# Tuning a minibinder against dynein light chain

The target is dynein light chain from Vitrella brassicaformis: MSDIDEEETEKKVLLPPMSIRYCDLPAELLHQAQVYAHEAMEAHKLEKDIATAIKKRCDEDLAFNTGGKGAWQCIVGKSFGMSITYDAKWIAFFDVIPAEKTVLLFRSQR

The starting design is an 89-residue minibinder: GLIERTLYVVAVDEEGRRYRRRAPLAAESEEDAEEIAEALEEYLPDMIRAARDLGVGEEVDFLNPWYDGDDYTPILTRITRIDEDEEEQ

In silico complex, binder last:
Amino acid sequence: MSDIDEEETEKKVLLPPMSIRYCDLPAELLHQAQVYAHEAMEAHKLEKDIATAIKKRCDEDLAFNTGGKGAWQCIVGKSFGMSITYDAKWIAFFDVIPAEKTVLLFRSQR
Amino acid sequence: GLIERTLYVVAVDEEGRRYRRRAPLAAESEEDAEEIAEALEEYLPDMIRAARDLGVGEEVDFLNPWYDGDDYTPILTRITRIDEDEEEQ
């Protein structure tokens, strides 16, 4: 058993400002995706590593995968737009303002 | 309960443009409310930079959840471009 793990989970933080361009997620999932994006951007510098980290956290999170295993996809870049058509699936498209990065996160069907 | 307040700040950028930041919040303690207010001040330049293209009267919203590891209190920060005659209130 590791005693230090229990005491390091109780910090409070105001997340950086994020501009929500489009969201089709329940509010709790949006907030959690914002946490994942913030933490991924703190841990990684390369956009592909950031996207991989966000996707991995979403695939592992039971709340994101109601009804089965997840198939989340994540794109991270600077100031990009998107135009996609797909069946009703959960999607979040937002900017993390201090990082100047845009995140597209969506759940693919199946 | 919760401590509720609305935080208003007027900011002026390098080109003299004026903005009002409005951030209604709810916090479990005075300490949390003060920490949220301080963090919002630290983020203000980034939000103003992101709002630089607003015309007078236009607004943009930012979402800053207050996160304690389990729960969220969403803080919706609104930046409004204001006329130079308007005052903080």
């Amino acid at each position: 058993m590791s005693d230090i793990d229990e005491e390091e989970t109780e910090k409070k933080v105001l997340l950086p400002p994020m501009s929500i361009r489009y969201c089709d997620l329940p509010a709790e999932l949006l907030h959690q995706a914002q946490v994942y994006a913030h933490e991924a951007m703190e841990a990684h510098k390369l956009e592909k590593d950031i996207a991989t980290a966000i996707k991995k956290r979403c695939d592992e999170d039971l709340a994101f995968n109601t009804g089965g295993k997840g198939a989340w996809q994540c794109i991270v870049g600077k100031s990009f737009g998107m135009s996609i058509t797909y069946d009703a699936k959960w999607i979040a498209f937002f900017d993390v303002i201090p990082a100047e990065k845009t995140v597209l996160l969506f759940r693919s069907q199946r | 309960g919760l401590i509720e307040r609305t935080l208003y700040v007027v900011a002026v950028d390098e080109e003299g443009r004026r903005y009002r930041r409005r951030a209604p919040l709810a916090a479990e303690s005075e300490e949390d409310a003060e920490e949220i207010a301080e963090a919002l001040e630290e983020y203000l330049p980034d939000m103003i930079r992101a709002a630089r293209d607003l015309g007078v009267g236009e607004e943009v919203d930012f979402l800053n959840p207050w996160y304690d590891g389990d729960d969220y209190t969403p803080i919706l920060t609104r930046i409004t471009r204001i006329d130079e005659d308007e005052e903080e209130q």

The site centers on a target loop running from K12 to P17, which leads into a strand carrying M18 and S19. Target H31, Q34 and V35 lie on one flank, and I97, P98 and E100 on the other. The binder pairs its third strand with the target backbone, while its first helix covers target L14 and the prolines.

Each trial makes one or two substitutions in the binder and is compared with the reference, the best design so far. All structures and outcomes here are computed predictions, judged at the interface, and none is measured.

## Trial 1: M47F and L63K

With M47F and L63K in place, the binder is predicted to fall far short of the starting design. In the reference, helix residue M47 rests on target P17, and strand residue L63 forms a backbone hydrogen bond with target M18. The variant adds a rigid ring and a positive charge, and has no reliable bound structure. Either change could be responsible.

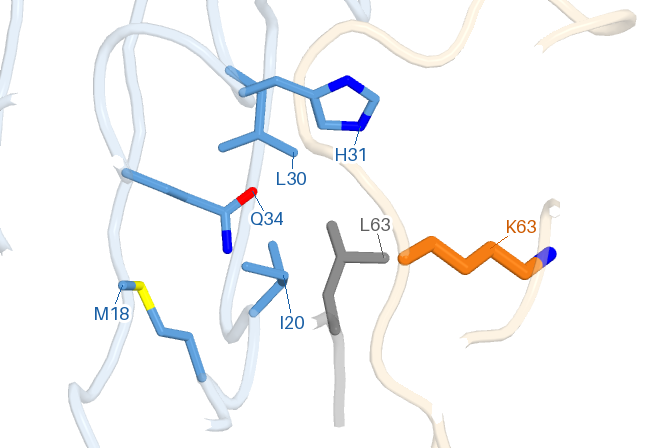
L63K overlaid on the reference pose near target M18, H31 and Q34, with the old side chain gray, the new one orange and target residues blue. Only one of the repeated predictions is pictured each time, with dashes for its possible hydrogen bonds; only those that persist from model to model count as bonds in the text.

## Trial 2: Y43P

Predicted binding strength for the Y43P variant is far below that of the reference. Y43, in the first helix, lies across target L14 through P17, reaches P98 and hydrogen bonds to the L14 backbone. Proline removes the ring and tends to break helices, which could explain why no dependable pose emerges.

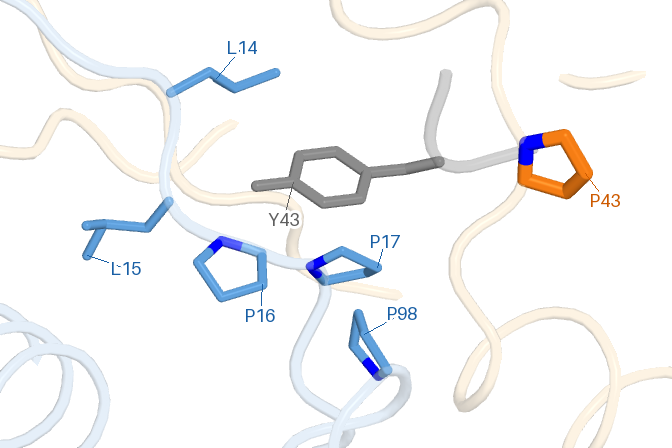
Y43P overlaid on the reference pose beside target L14 through P17 and P98.

## Trial 3: M47W

According to the prediction, the M47W variant binds the target much worse than the reference, and its placement is uncertain. Flexible methionine can mold itself against target P17, whereas tryptophan's broad double ring may not fit there.

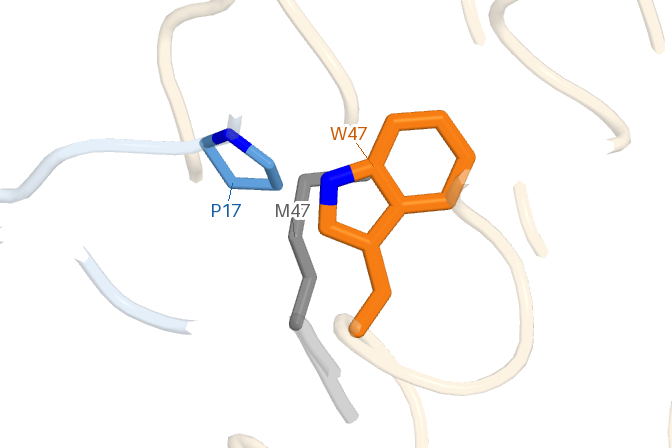
M47W next to target P17.

## Trial 4: F62Q and W66M

With F62Q and W66M in place, the binder is expected to underperform the reference by a wide margin. On the pairing strand, F62 covers target P17, S19 and I97, and W66 lies along target K12, V13 and L14. Losing both rings probably strips away much packing surface, though the unreliable pose leaves their shares unknown.

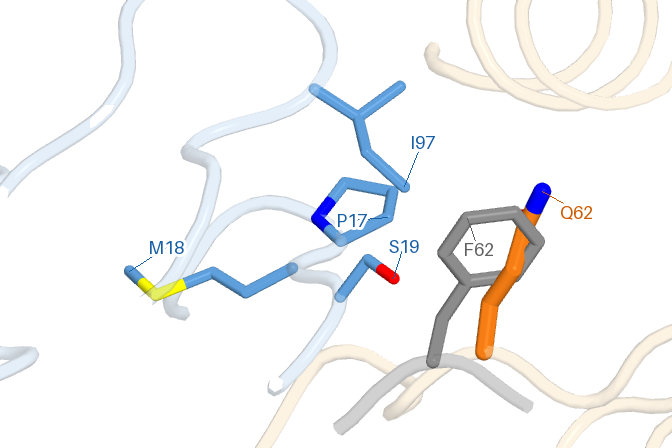
F62Q near target P17, S19 and I97.

## Trial 5: E35R

Computed binding for the E35R variant is much weaker than for the reference, with no convincing pose. Binder E35, in the first helix, only grazes target K12, so direct contacts explain little. Reversing its charge may create repulsion with that lysine.

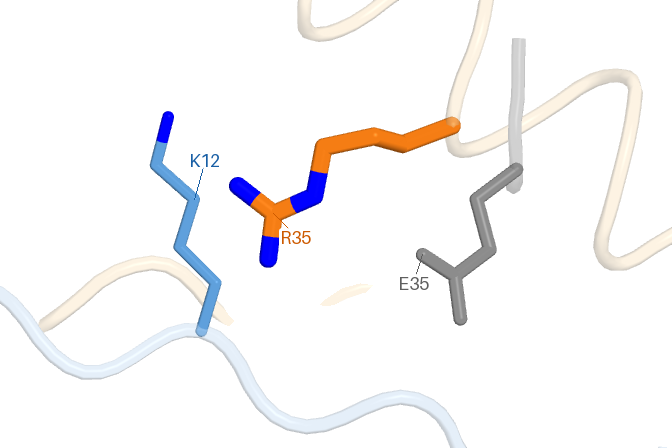
E35R beside target K12.

## Trial 6: I36V and D46N

The prediction puts the variant carrying I36V and D46N far behind the reference. In the first helix, I36 touches target L14 and D46 touches target P98. Valine shortens the first side chain and asparagine neutralizes the second. These are modest changes, and without a trustworthy complex the size of the loss is unexplained.

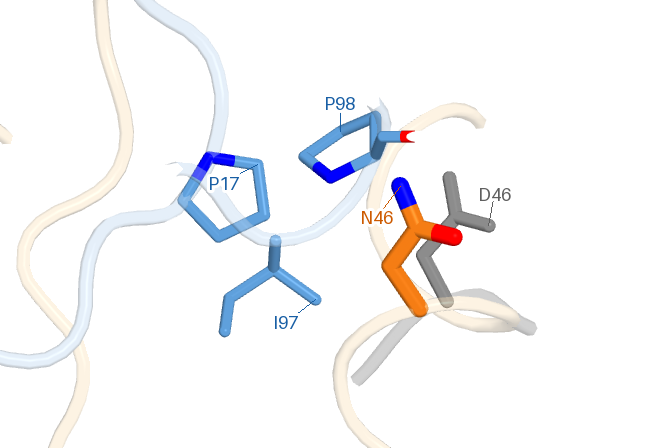
D46N overlaid on the reference pose near target P17, I97 and P98.

## Trial 7: D32Q and D68W

With D32Q and D68W in place, the modelled binder does much worse than the reference and finds no clear pose. Helix residue D32 forms a salt bridge with target K12, and loop residue D68 sits against the same lysine. Removing both negative charges plausibly costs attraction, although tryptophan's bulk could also interfere.

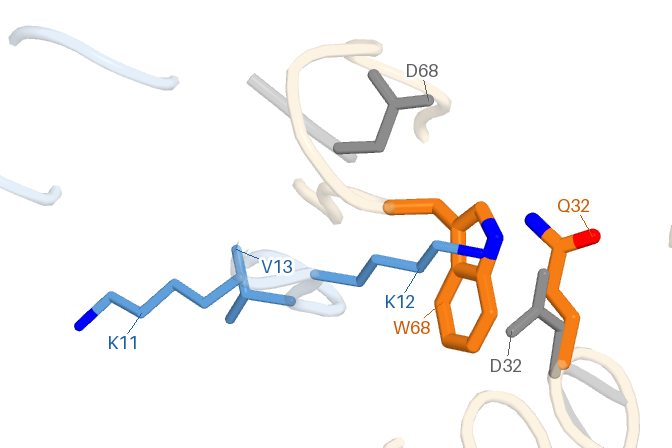
D32Q and D68W overlaid on the reference pose around target K11, K12 and V13.

## Trial 8: F62W

Predicted binding strength for the F62W variant is lower than for the reference. The larger ring keeps target P17 and I97 but loses S19. Binder R49 gains a hydrogen bond to the target P98 backbone, while binder Y43 comes away from target P17 and P98. Extra bulk at one position appears to disturb a neighbor's packing.

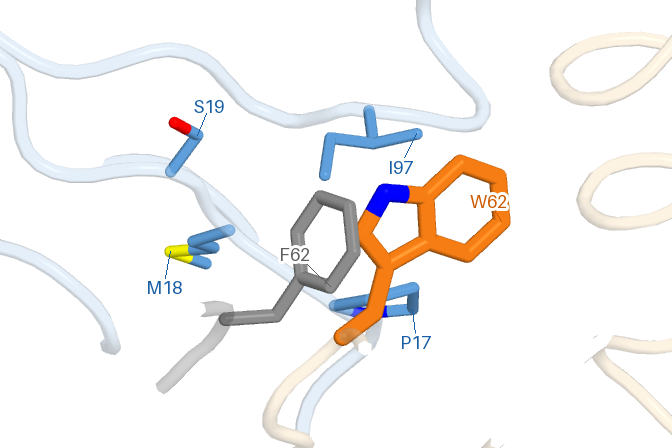
F62W among target P17, M18, S19 and I97.

## Trial 9: I75Y

According to the prediction, the I75Y variant binds far worse than the reference. I75, on the fourth strand, is one of several nonpolar side chains around target L14. The variant cannot be placed with confidence, perhaps because a long ring with a polar tip crowds this cluster.

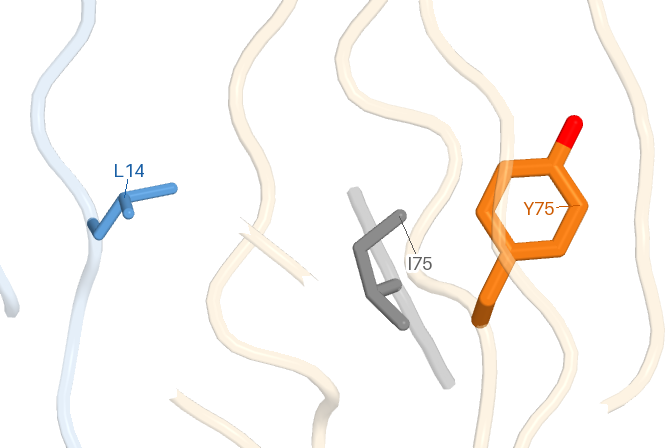
I75Y next to target L14.

## Trial 10: Y72E

With Y72E in place, the binder is predicted to trail the reference badly, and its pose is unresolved. Y72, also on the fourth strand, leans on H31 in a target helix. Glutamate offers no flat ring and brings a charge close to target E28, either of which could hurt.

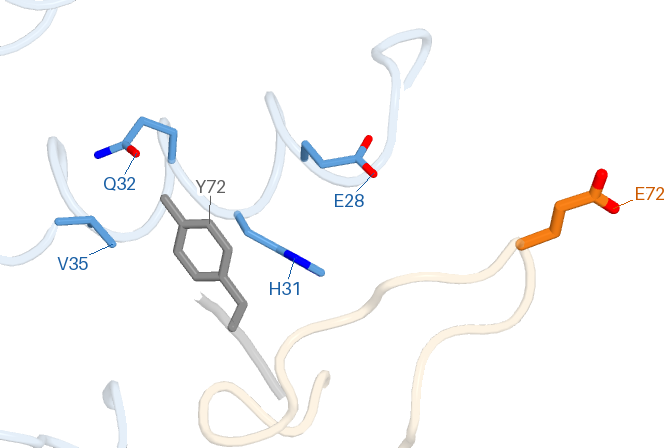
Y72E overlaid on the reference pose near target E28, H31, Q32 and V35.

## Trial 11: L40A and M47Q

Expected binding strength with L40A and M47Q is far lower than for the reference. Alanine shrinks the helix side chain that meets target L14, and glutamine puts a polar group where methionine meets target P17. Both could weaken hydrophobic packing, but no credible pose is available to check.

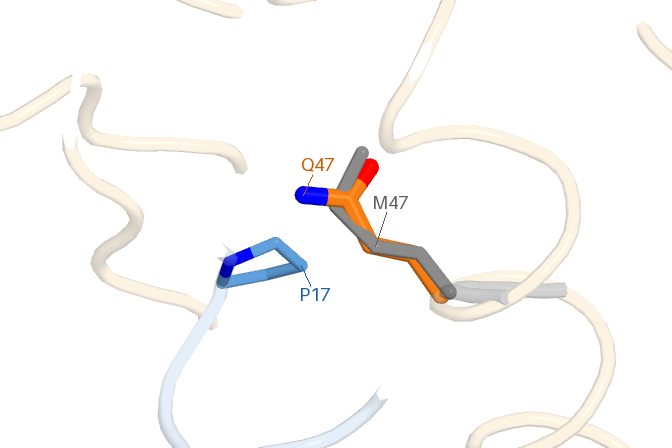
M47Q overlaid on the reference pose beside target P17.

## Trial 12: N64T and W66I

The variant with N64T and W66I is predicted to bind much worse than the reference and has no well-defined pose. Strand residue N64 touches target L14 and P17 and hydrogen bonds to the L15 backbone. Both replacements branch close to the backbone, which usually suits strands, but isoleucine probably cannot match tryptophan's coverage of the target loop. Threonine's own effect is unknown.

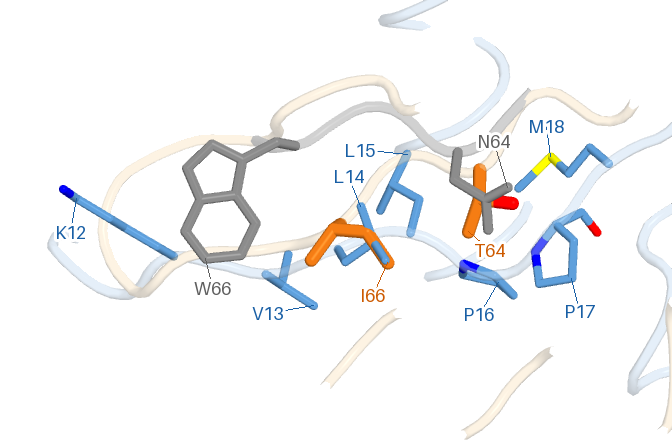
N64T and W66I overlaid on the reference pose along target K12 through M18.

## Trial 13: Y43F and N64S

With Y43F and N64S in place, the binder is predicted to outperform the reference. F43 retains the packing against target L14 through P17 and P98, without the hydroxyl's hydrogen bond. The smaller S64 keeps target L14 but gives up P17 and the bond to L15.

Elsewhere, binder R49 settles against target E100, binder Y72 moves from target H31 to V35, binder Y67 leaves V35, and binder D68 leaves target K12. The lost hydrogen bonds seem dispensable, and less bulk may let the surfaces fit more comfortably. This trial cannot separate the substitutions, and both pass into the new reference.

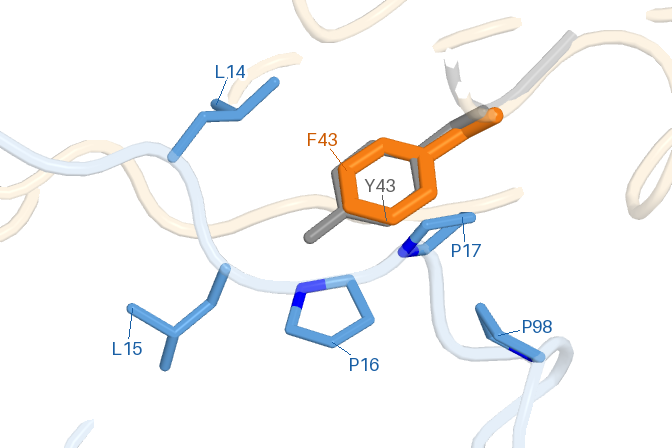
Y43F against target L14 through P17 and P98.

## Trial 14: F62Y and L63V

Computed binding strength with F62Y and L63V is far below that of the new reference, and the pose is doubtful. Tyrosine adds a hydroxyl to the ring near target I97, while valine adds branching beside the backbone bond to target M18. Crowding at either position is possible.

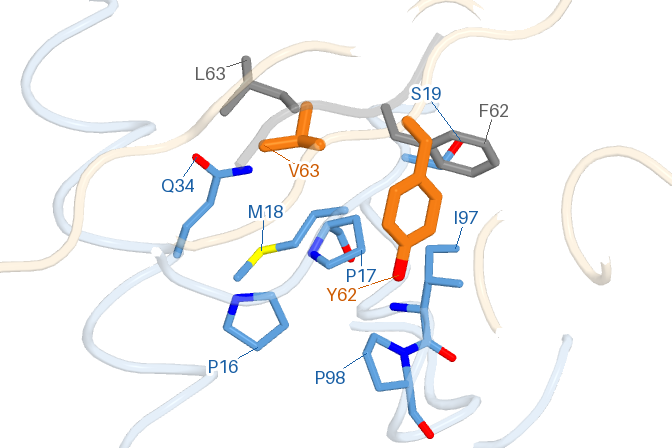
F62Y and L63V overlaid on the reference pose near target P17, M18, S19 and I97.

## Trial 15: L63S

According to the prediction, the L63S variant binds better than the reference. Serine preserves the backbone hydrogen bond with target M18. Binder Y72 regains target H31, while packing is lost between binder R49 and target E100, F62 and target P17, and P65 and target Q34. These shifts do not clearly explain the gain, though a small side chain may ease strand pairing. L63S joins the reference.

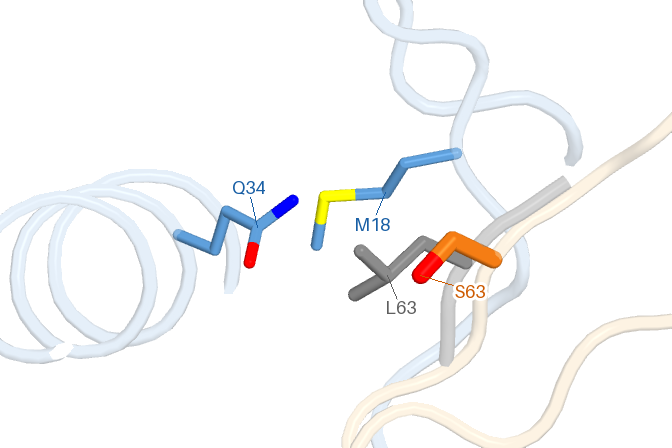
L63S near target M18 and Q34.

## Trial 16: R49Y

With R49Y in place, the binder is expected to underperform the reference. Arginine on the first helix forms a salt bridge with target E100, which tyrosine merely brushes. Binder D32 also loses its bridge to target K12. A new bridge from binder E35 to target K11, and added packing of binder Y67 on target L15 and V35, apparently do not compensate.

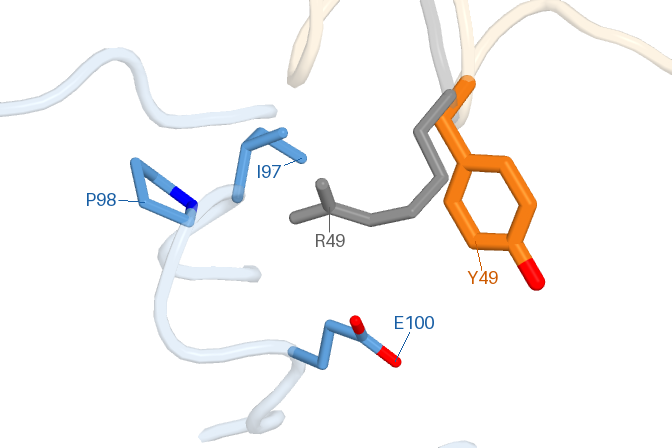
R49Y near target I97, P98 and E100.

## Trial 17: R49I and W66V

Predicted binding strength with R49I and W66V is much lower than for the reference. I49 loses the bridge to target E100 and makes no lasting contact. V66 still reaches target K12 and L14 but misses V13. Binder E28 gains a salt bridge to target K12 and binder D68 returns to it, yet the combined loss of charge and aromatic surface seems to dominate.

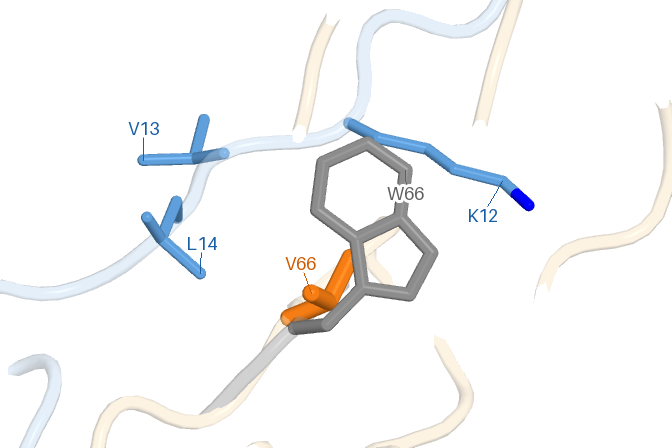
W66V along target K12, V13 and L14.

## Trial 18: D32A and L40F

The prediction has the variant with D32A and L40F binding worse than the reference. Alanine gives up the salt bridge and packing with target K12. F40 still meets target L14, but binder I75 no longer does, suggesting that the ring displaces it. Binder Y67 and D68 regain target V35 and K12, respectively. Either substitution could account for the drop.

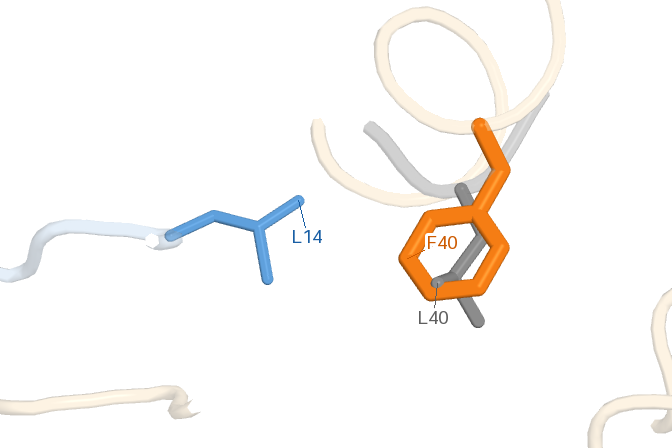
L40F next to target L14.

## Trial 19: F43Y

With F43Y in place, the binder is predicted to roughly match the reference, which keeps F43. Tyrosine covers target L15 through P17 and P98, but loses L14 and does not recover its original hydrogen bond. The hydroxyl therefore seems to matter little. This points to N64S as the likelier source of the gain in trial 13, although L63S has since changed the surroundings.

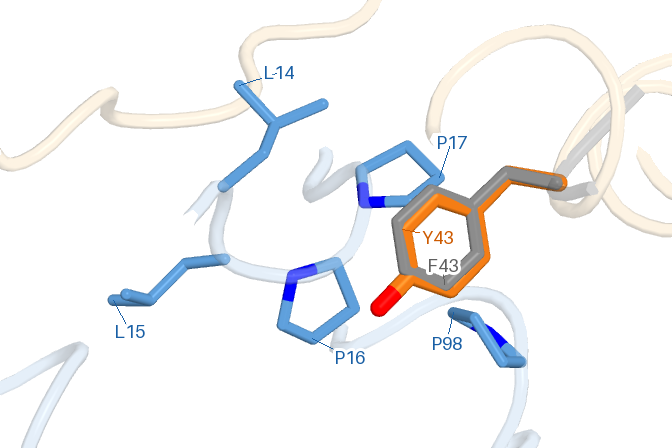
F43Y against target L14 through P17 and P98.

## The final design

The best design comes from trial 15 and carries Y43F, L63S and N64S. Its interface is modelled with confidence, and it is predicted to bind better than the starting design.

Its sequence is: GLIERTLYVVAVDEEGRRYRRRAPLAAESEEDAEEIAEALEEFLPDMIRAARDLGVGEEVDFSSPWYDGDDYTPILTRITRIDEDEEEQ

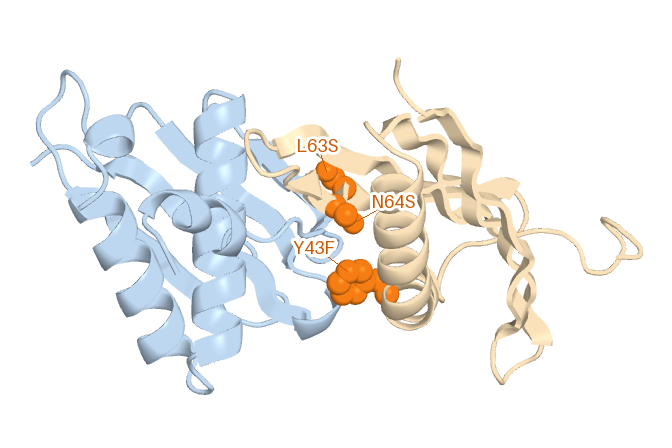
The final complex, with the target pale blue, the binder pale orange and side chains that differ from the start as orange spheres.

## What this target wants from a binder

The predictions favor a strand that pairs with the target backbone, joining binder S63, P65 and Y67 to target M18, L15 and V13. Small serines suit binder positions 63 and 64.

Around that strand, they favor closely fitted hydrophobic packing. Binder A39, L40, F43, W66 and I75 surround target L14. Position 43 takes phenylalanine or tyrosine across the target prolines, M47 meets target P17, F62 meets target I97, and Y72 covers target H31 and V35. The case for tryptophan at 66 and leucine at 40 rests on paired substitutions, so it is less certain.

At the edges, they favor complementary charges, with binder R49 opposite target E100 and, on evidence from paired substitutions, binder D32 opposite target K12.

On the binder, the predictions argue against proline at 43, arginine at 35, glutamate at 72 and tyrosine at 49. They also discourage extra bulk in the packed region, such as tryptophan at 47 or 62 and tyrosine at 75.